The target was the bacterial regulatory protein RecX, a modulator of the recombinase RecA.

Target sequence: MKKRRRQSPEELPRRGTITKLTHVKRDPDRVSVYIDNTYVGTIYVDRIRELKLNVGSKLTEEGVEKLYHQIKITEGQYIAMNKLSYRHRSVAEIERELRKNRIPDEVIKEVIEYLTSRGYLNDAEFARAMVQTYTHRKVPFGRRAIRSKMIEKGIDRELIESTLNEIEDEDGLARKAADAGIKRYVRYDGKEKREKLAQFLYRKGYSWDTIKEVLDELIPHK

Starting design, a 65-residue minibinder: MREEARALFREALRQARDDFQRRKILRVLRRHYRRRSRGDPEALRRFVQSQGFRAYLRWLDERRR

The site on RecX centred on a helix bearing M81 and S85 and the following loop of Y86, R87 and H88. It also took in Y44, Y114, R118 and Y120, and an acidic loop containing D27, P28 and D29. The effects on binding described here, like the structures, were inferred by computation rather than observed. Each round made one binder edit to the baseline, the best design up to that point.

## Round 1: R63→P

R63→P replaced a helix 4 arginine that lay against target D29 and Y44 and formed a salt bridge with D46. When it was introduced into the baseline, predicted binding held steady, and the edit was not kept. P63 made no lasting contact, while binder R64 moved against target Y44. The contacts of R63 appeared dispensable, perhaps because its neighbours compensated.

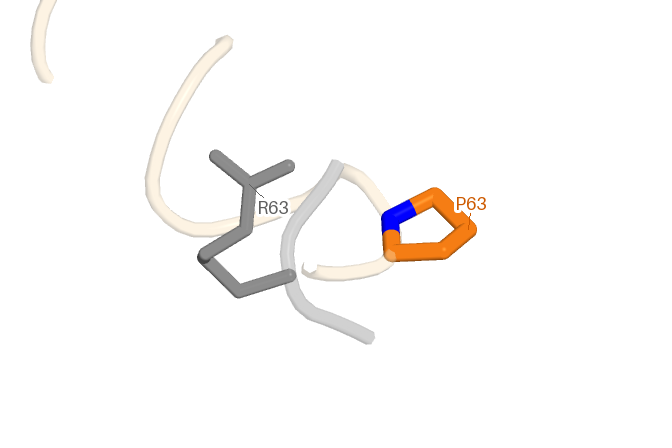
R63→P, with the old binder laid onto the new pose: old side chain gray, new one orange, and no target residue (blue in other close-ups) near enough to draw. Each close-up shows one of several predicted models, with close polar atoms joined by dashes; some don't hold up in repeat predictions, and the text doesn't count them.

## Round 2: W59→V

W59→V changed the helix 4 tryptophan nestled among target Y44, M81 and Y120. With it in place, predicted binding fell sharply, so W59 stayed. The variant could not be placed reliably on the target. A small, branched valine probably could not cover the hydrophobic surface spanned by the indole ring.

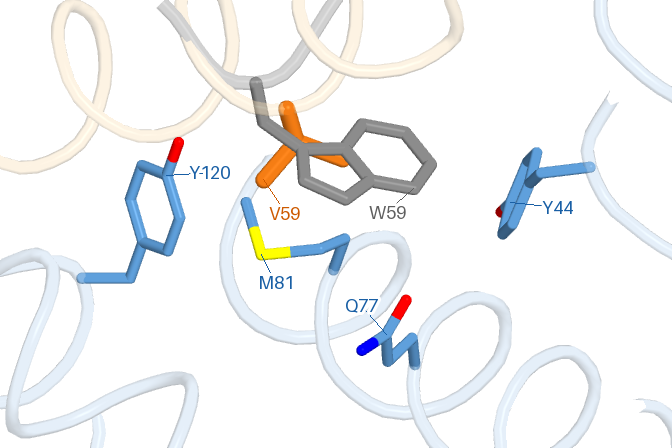
W59→V laid onto the earlier pose, with target Y44, Q77, M81 and Y120.

## Round 3: H32→I

H32→I replaced a helix 2 histidine that only grazed target Y86. With the edit introduced, computed affinity fell, and H32 was retained. No dependable bound arrangement emerged. So faint an original contact did not explain the loss.

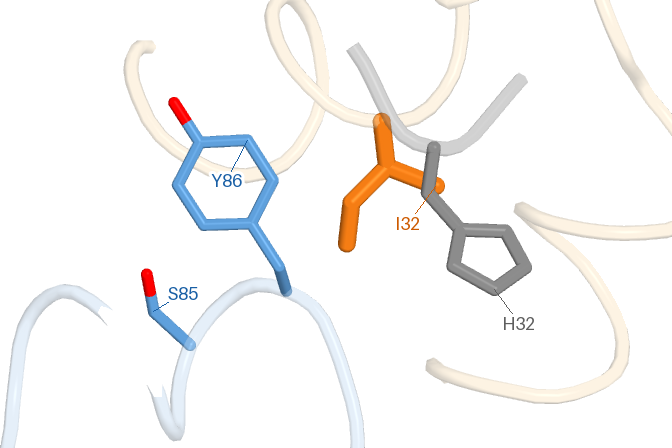
H32→I, with target S85 and Y86.

## Round 4: K24→F

In binder helix 2, K24 formed salt bridges with target D27 and D29. When K24→F was introduced, modelled binding declined steeply, and the edit was dropped. The binder's position became uncertain. A bulky, nonpolar ring was probably a poor partner for two carboxylates that had been paired with an amine.

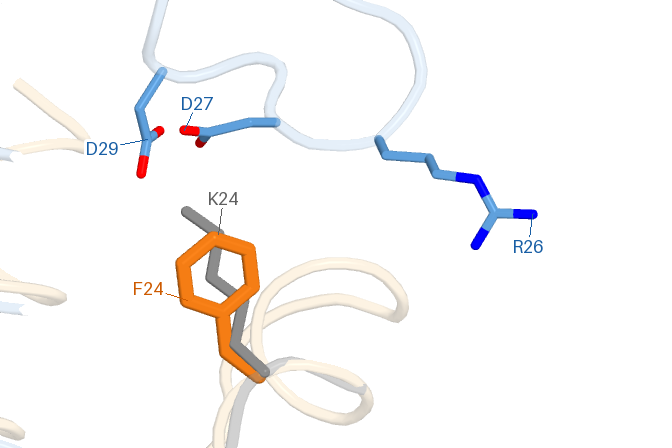
K24→F laid onto the earlier pose, with target R26, D27 and D29.

## Round 5: K24→E

K24→E reversed the charge of the same lysine, the partner of target D27 and D29. With it in place, predicted binding fell, and lysine stayed. Again there was no reliable pose. Both substitutions suggested that this loop preferred a positive partner, though charge alone did not explain why glutamate cost less than phenylalanine.

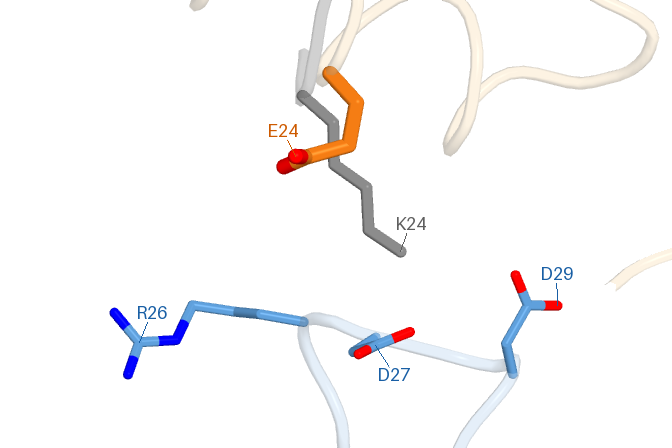
K24→E, with target R26, D27 and D29.

## Round 6: Y56→F

Y56→F removed the hydroxyl from a helix 4 tyrosine resting on target S85. With the edit introduced, expected affinity fell, and the baseline stood. The complex could not be modelled with confidence. The hydroxyl seemed to matter, although it had shown no hydrogen bond to the target.

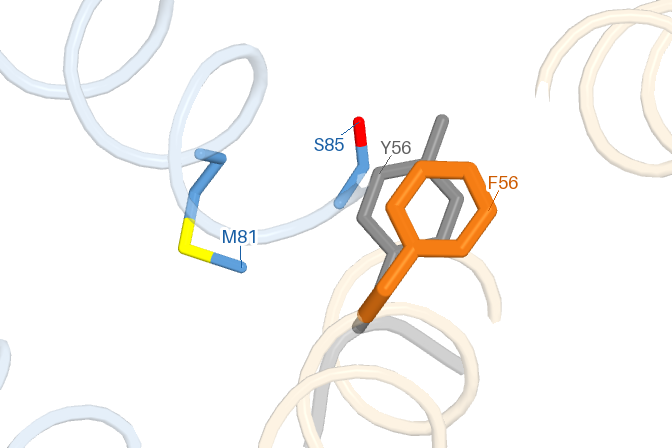
Y56→F, with target M81 and S85.

## Round 7: Y56→S

Y56→S put a small polar residue in place of that tyrosine against target S85. When it was introduced, predicted binding held steady, and it was not adopted. S56 still touched S85. Binder W59 gained contacts with target Q77, Y114 and L115, while binder K24 and E62 lost their links to target D29 and Y114, respectively. Taken with phenylalanine, serine suggested that polarity mattered more here than a ring.

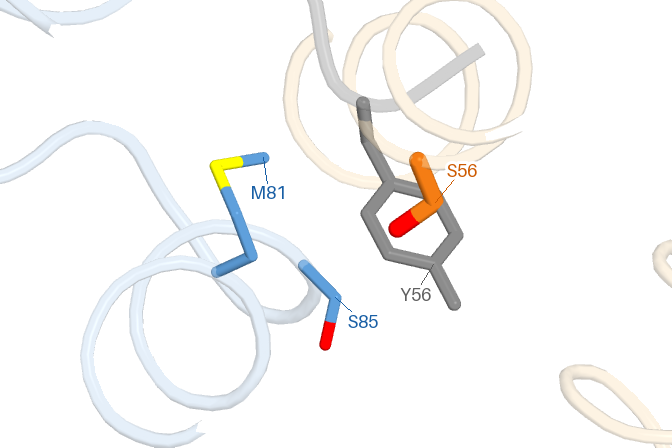
Y56→S, with target M81 and S85.

## Round 8: R64→H

R64→H changed an arginine near the end of helix 4 that formed a salt bridge with target D29. With it in place, computed binding stayed level, and the baseline was unchanged. H64 only brushed D29, suggesting that this bridge contributed little.

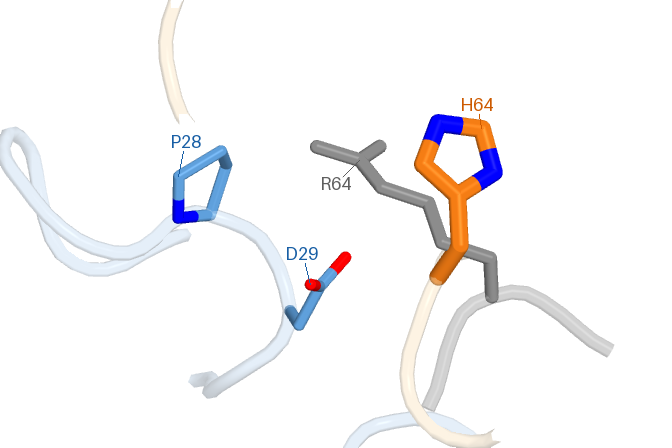
R64→H, with target P28 and D29.

## Round 9: S50→G

S50→G altered a serine in the loop before helix 4 that had no persistent target contact. With the edit introduced, predicted affinity rose, and the variant became the baseline. G50 also stayed clear of the target, but binder Q51 now lay against target H88, and binder R36 was no longer near the like-charged target R87. Glycine's backbone freedom may have let the adjoining helix settle more favourably.

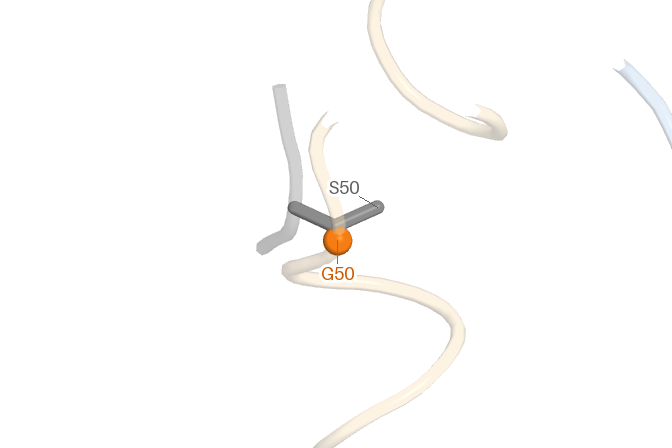
S50→G, with no target residue near enough to draw.

## Round 10: Q51→S

Q51→S shortened the helix 4 glutamine lying against target H88. When it was introduced, modelled binding declined, so Q51 stayed. S51 formed a hydrogen bond with H88, which apparently did not make up for the longer side chain's packing.

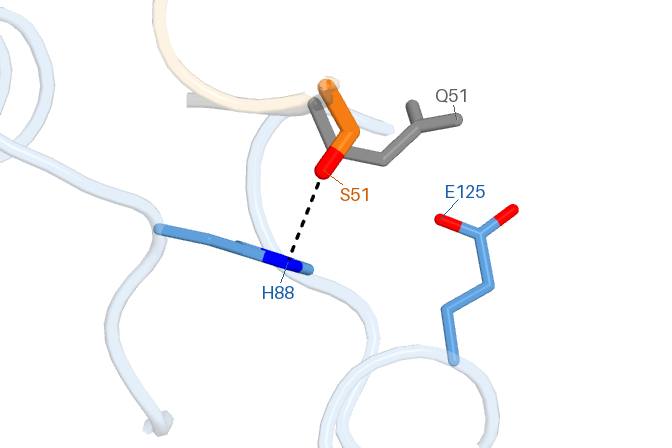
Q51→S, with target H88 and E125.

## Round 11: R31→V

In this baseline, R31 of binder helix 2 hydrogen-bonded to target S85 and Y86 and leaned on the Y86 ring. With R31→V in place, predicted binding fell, and the edit was discarded. V31 still touched Y86, but the hydrogen bonds were gone, and binder Q51 lost its contact with target H88. Arginine's reach and donor groups probably suited these hydroxyl-bearing residues better than nonpolar contact alone.

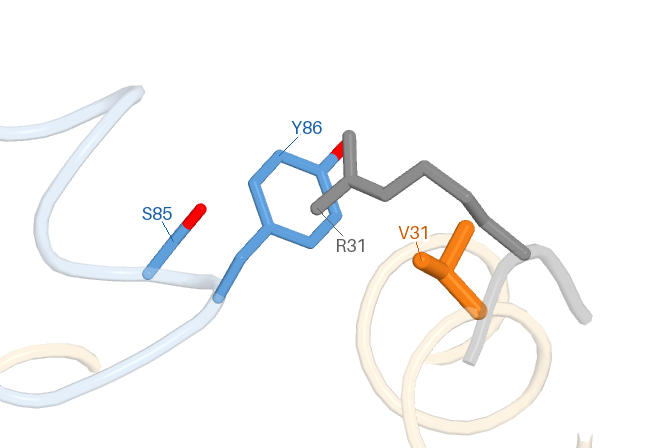
R31→V, with target S85 and Y86.

## Round 12: G52→Q

G52→Q added a side chain where helix 4 only skimmed target L84, R87 and H88. With the edit introduced, computed affinity held steady, and it was not carried forward. Q52 lay against R87 and H88 and hydrogen-bonded to H88 and the L84 backbone. However, binder V28, Q51 and R58 lost their packing against target S85, H88 and Y120, respectively, so gains and losses may have cancelled.

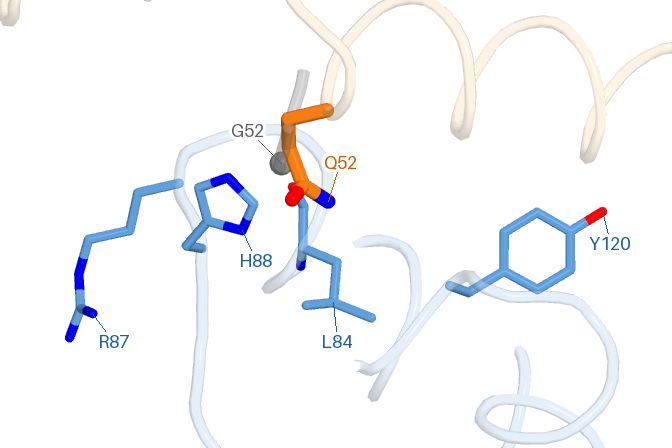
G52→Q, with target L84, R87, H88 and Y120.

## Round 13: F20→Y

F20→Y added a hydroxyl to the helix 2 ring that sat against target R26 and P28. When it was introduced, predicted binding declined, and F20 stayed. Y20 touched target P28 and D29 and hydrogen-bonded to D27, while binder K24 lost its bridge to D29. That loss had been tolerated in round 7, so the cost may instead have come from crowding or partly desolvating the acidic loop.

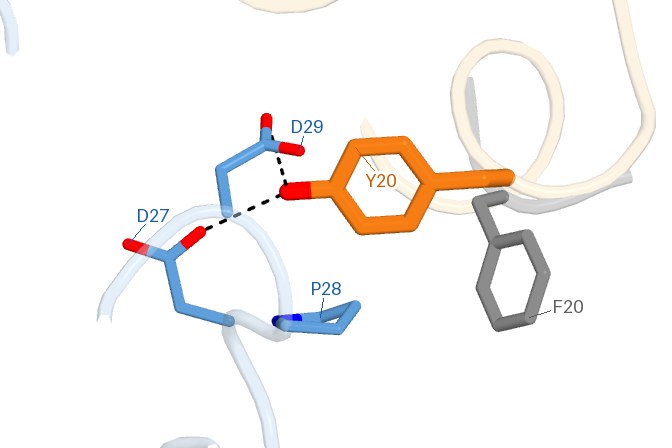
F20→Y, with the old binder laid onto the new pose, beside target D27, P28 and D29.

## Round 14: E62→V

In binder helix 4, E62 formed a salt bridge with target R118 and a hydrogen bond with Y120. With E62→V in place, modelled binding fell sharply, and the edit was rejected. No trustworthy pose remained. Valine could form neither interaction and is less favourable in helices, and both drawbacks may have contributed.

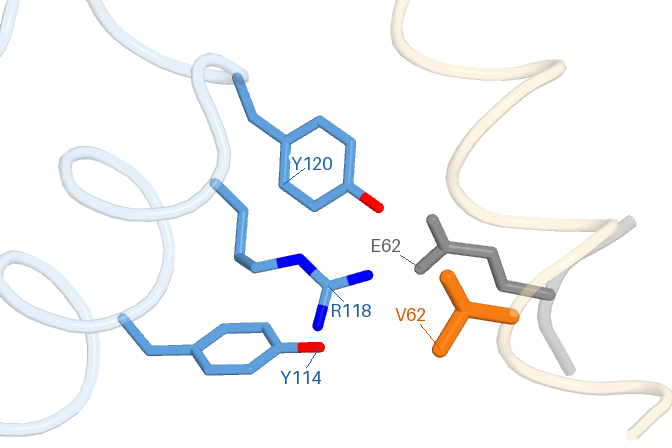
E62→V, with target Y114, R118 and Y120.

## Round 15: G52→P

G52→P replaced the glycine that lightly touched target L84, R87 and H88. With the edit introduced, predicted affinity rose, giving a new baseline that also carried G50. P52 fitted against R87 and H88, and binder W59 gained contact with target Q77, although binder R36 again approached target R87. Unlike glutamine, proline added packing without displacing other contacts. Its rigid ring may also have steadied the start of helix 4.

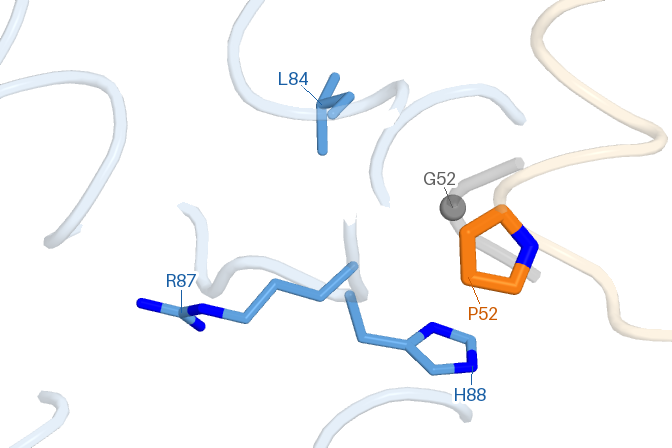
G52→P, with target L84, R87 and H88.

## Round 16: F47→Y

F47→Y added a hydroxyl to a helix 3 phenylalanine resting on target Y86. When it was introduced, computed binding improved, and the edit joined the baseline. Y47 hydrogen-bonded to the backbone of target S85, with no contacts lost elsewhere. The ring was probably already well placed to bring a hydroxyl to that partner.

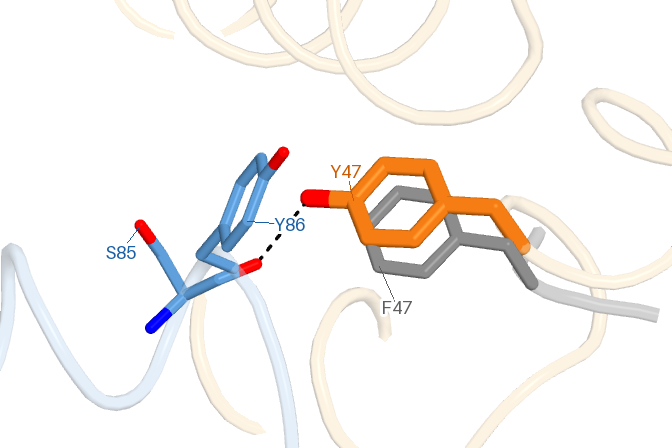
F47→Y, with target S85 and Y86.

## Round 17: R27→K

R27→K changed a helix 2 arginine with no sustained target contact. With it in place, predicted binding stayed level, and R27 was retained. K27 did not engage the target either, as might be expected for a charge-preserving swap outside the interface.

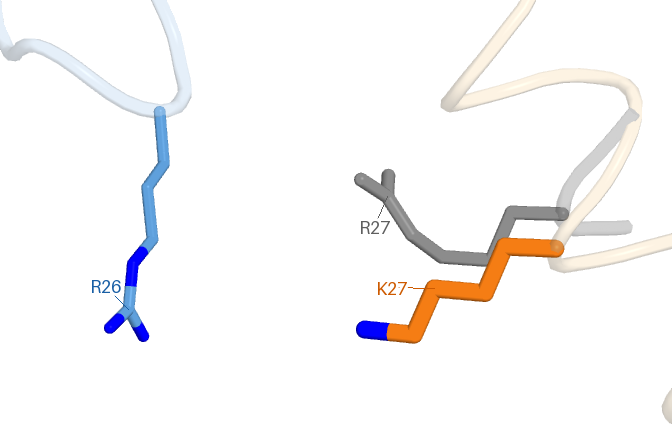
R27→K, with target R26.

## The final design and what the target favoured

The best design was that of round 16, combining S50→G, G52→P and F47→Y. Its predicted binding was far better than the starting design's, and its interface was modelled with confidence.

Final sequence: MREEARALFREALRQARDDFQRRKILRVLRRHYRRRSRGDPEALRRYVQGQPFRAYLRWLDERRR

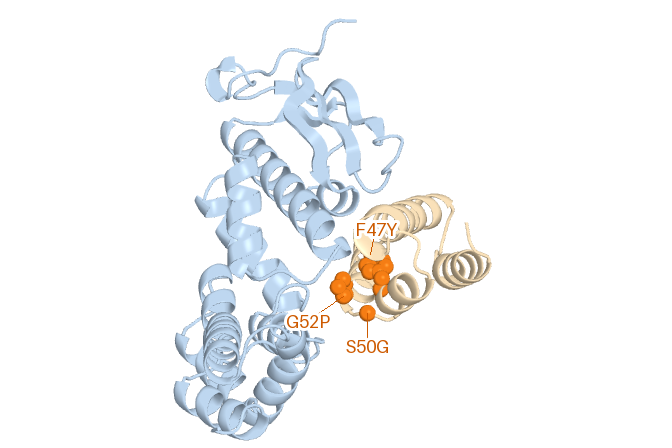
The final complex, with the target pale blue, the binder pale orange and side chains that differ from the start as orange spheres.

On binder helix 4, the predictions favoured a large aromatic at 59 against target Y44, M81 and Y120, and an acidic residue at 62 facing target R118 and Y120. On helix 2, they favoured a positive charge at 24 for target D27 and D29, phenylalanine over tyrosine at 20, and a long hydrogen-bond donor at 31 for target S85 and Y86.

The predicted gains came around the target stretch from S85 to H88. There the binder did best with tyrosine at 47 reaching the target backbone, glycine in the loop at 50, glutamine at 51 and a compact, rigid proline at 52. Binder position 56 seemed to prefer a hydroxyl, while 27, 63 and 64 each tolerated the one substitution tried.

The predictions argued against valine at binder positions 31, 59 or 62, an aromatic or acid at 24, isoleucine at 32 and phenylalanine at 56. They also suggested caution with new hydrogen bonds: those from positions 20, 51 and 52 came at the expense of existing contacts and brought no predicted gain.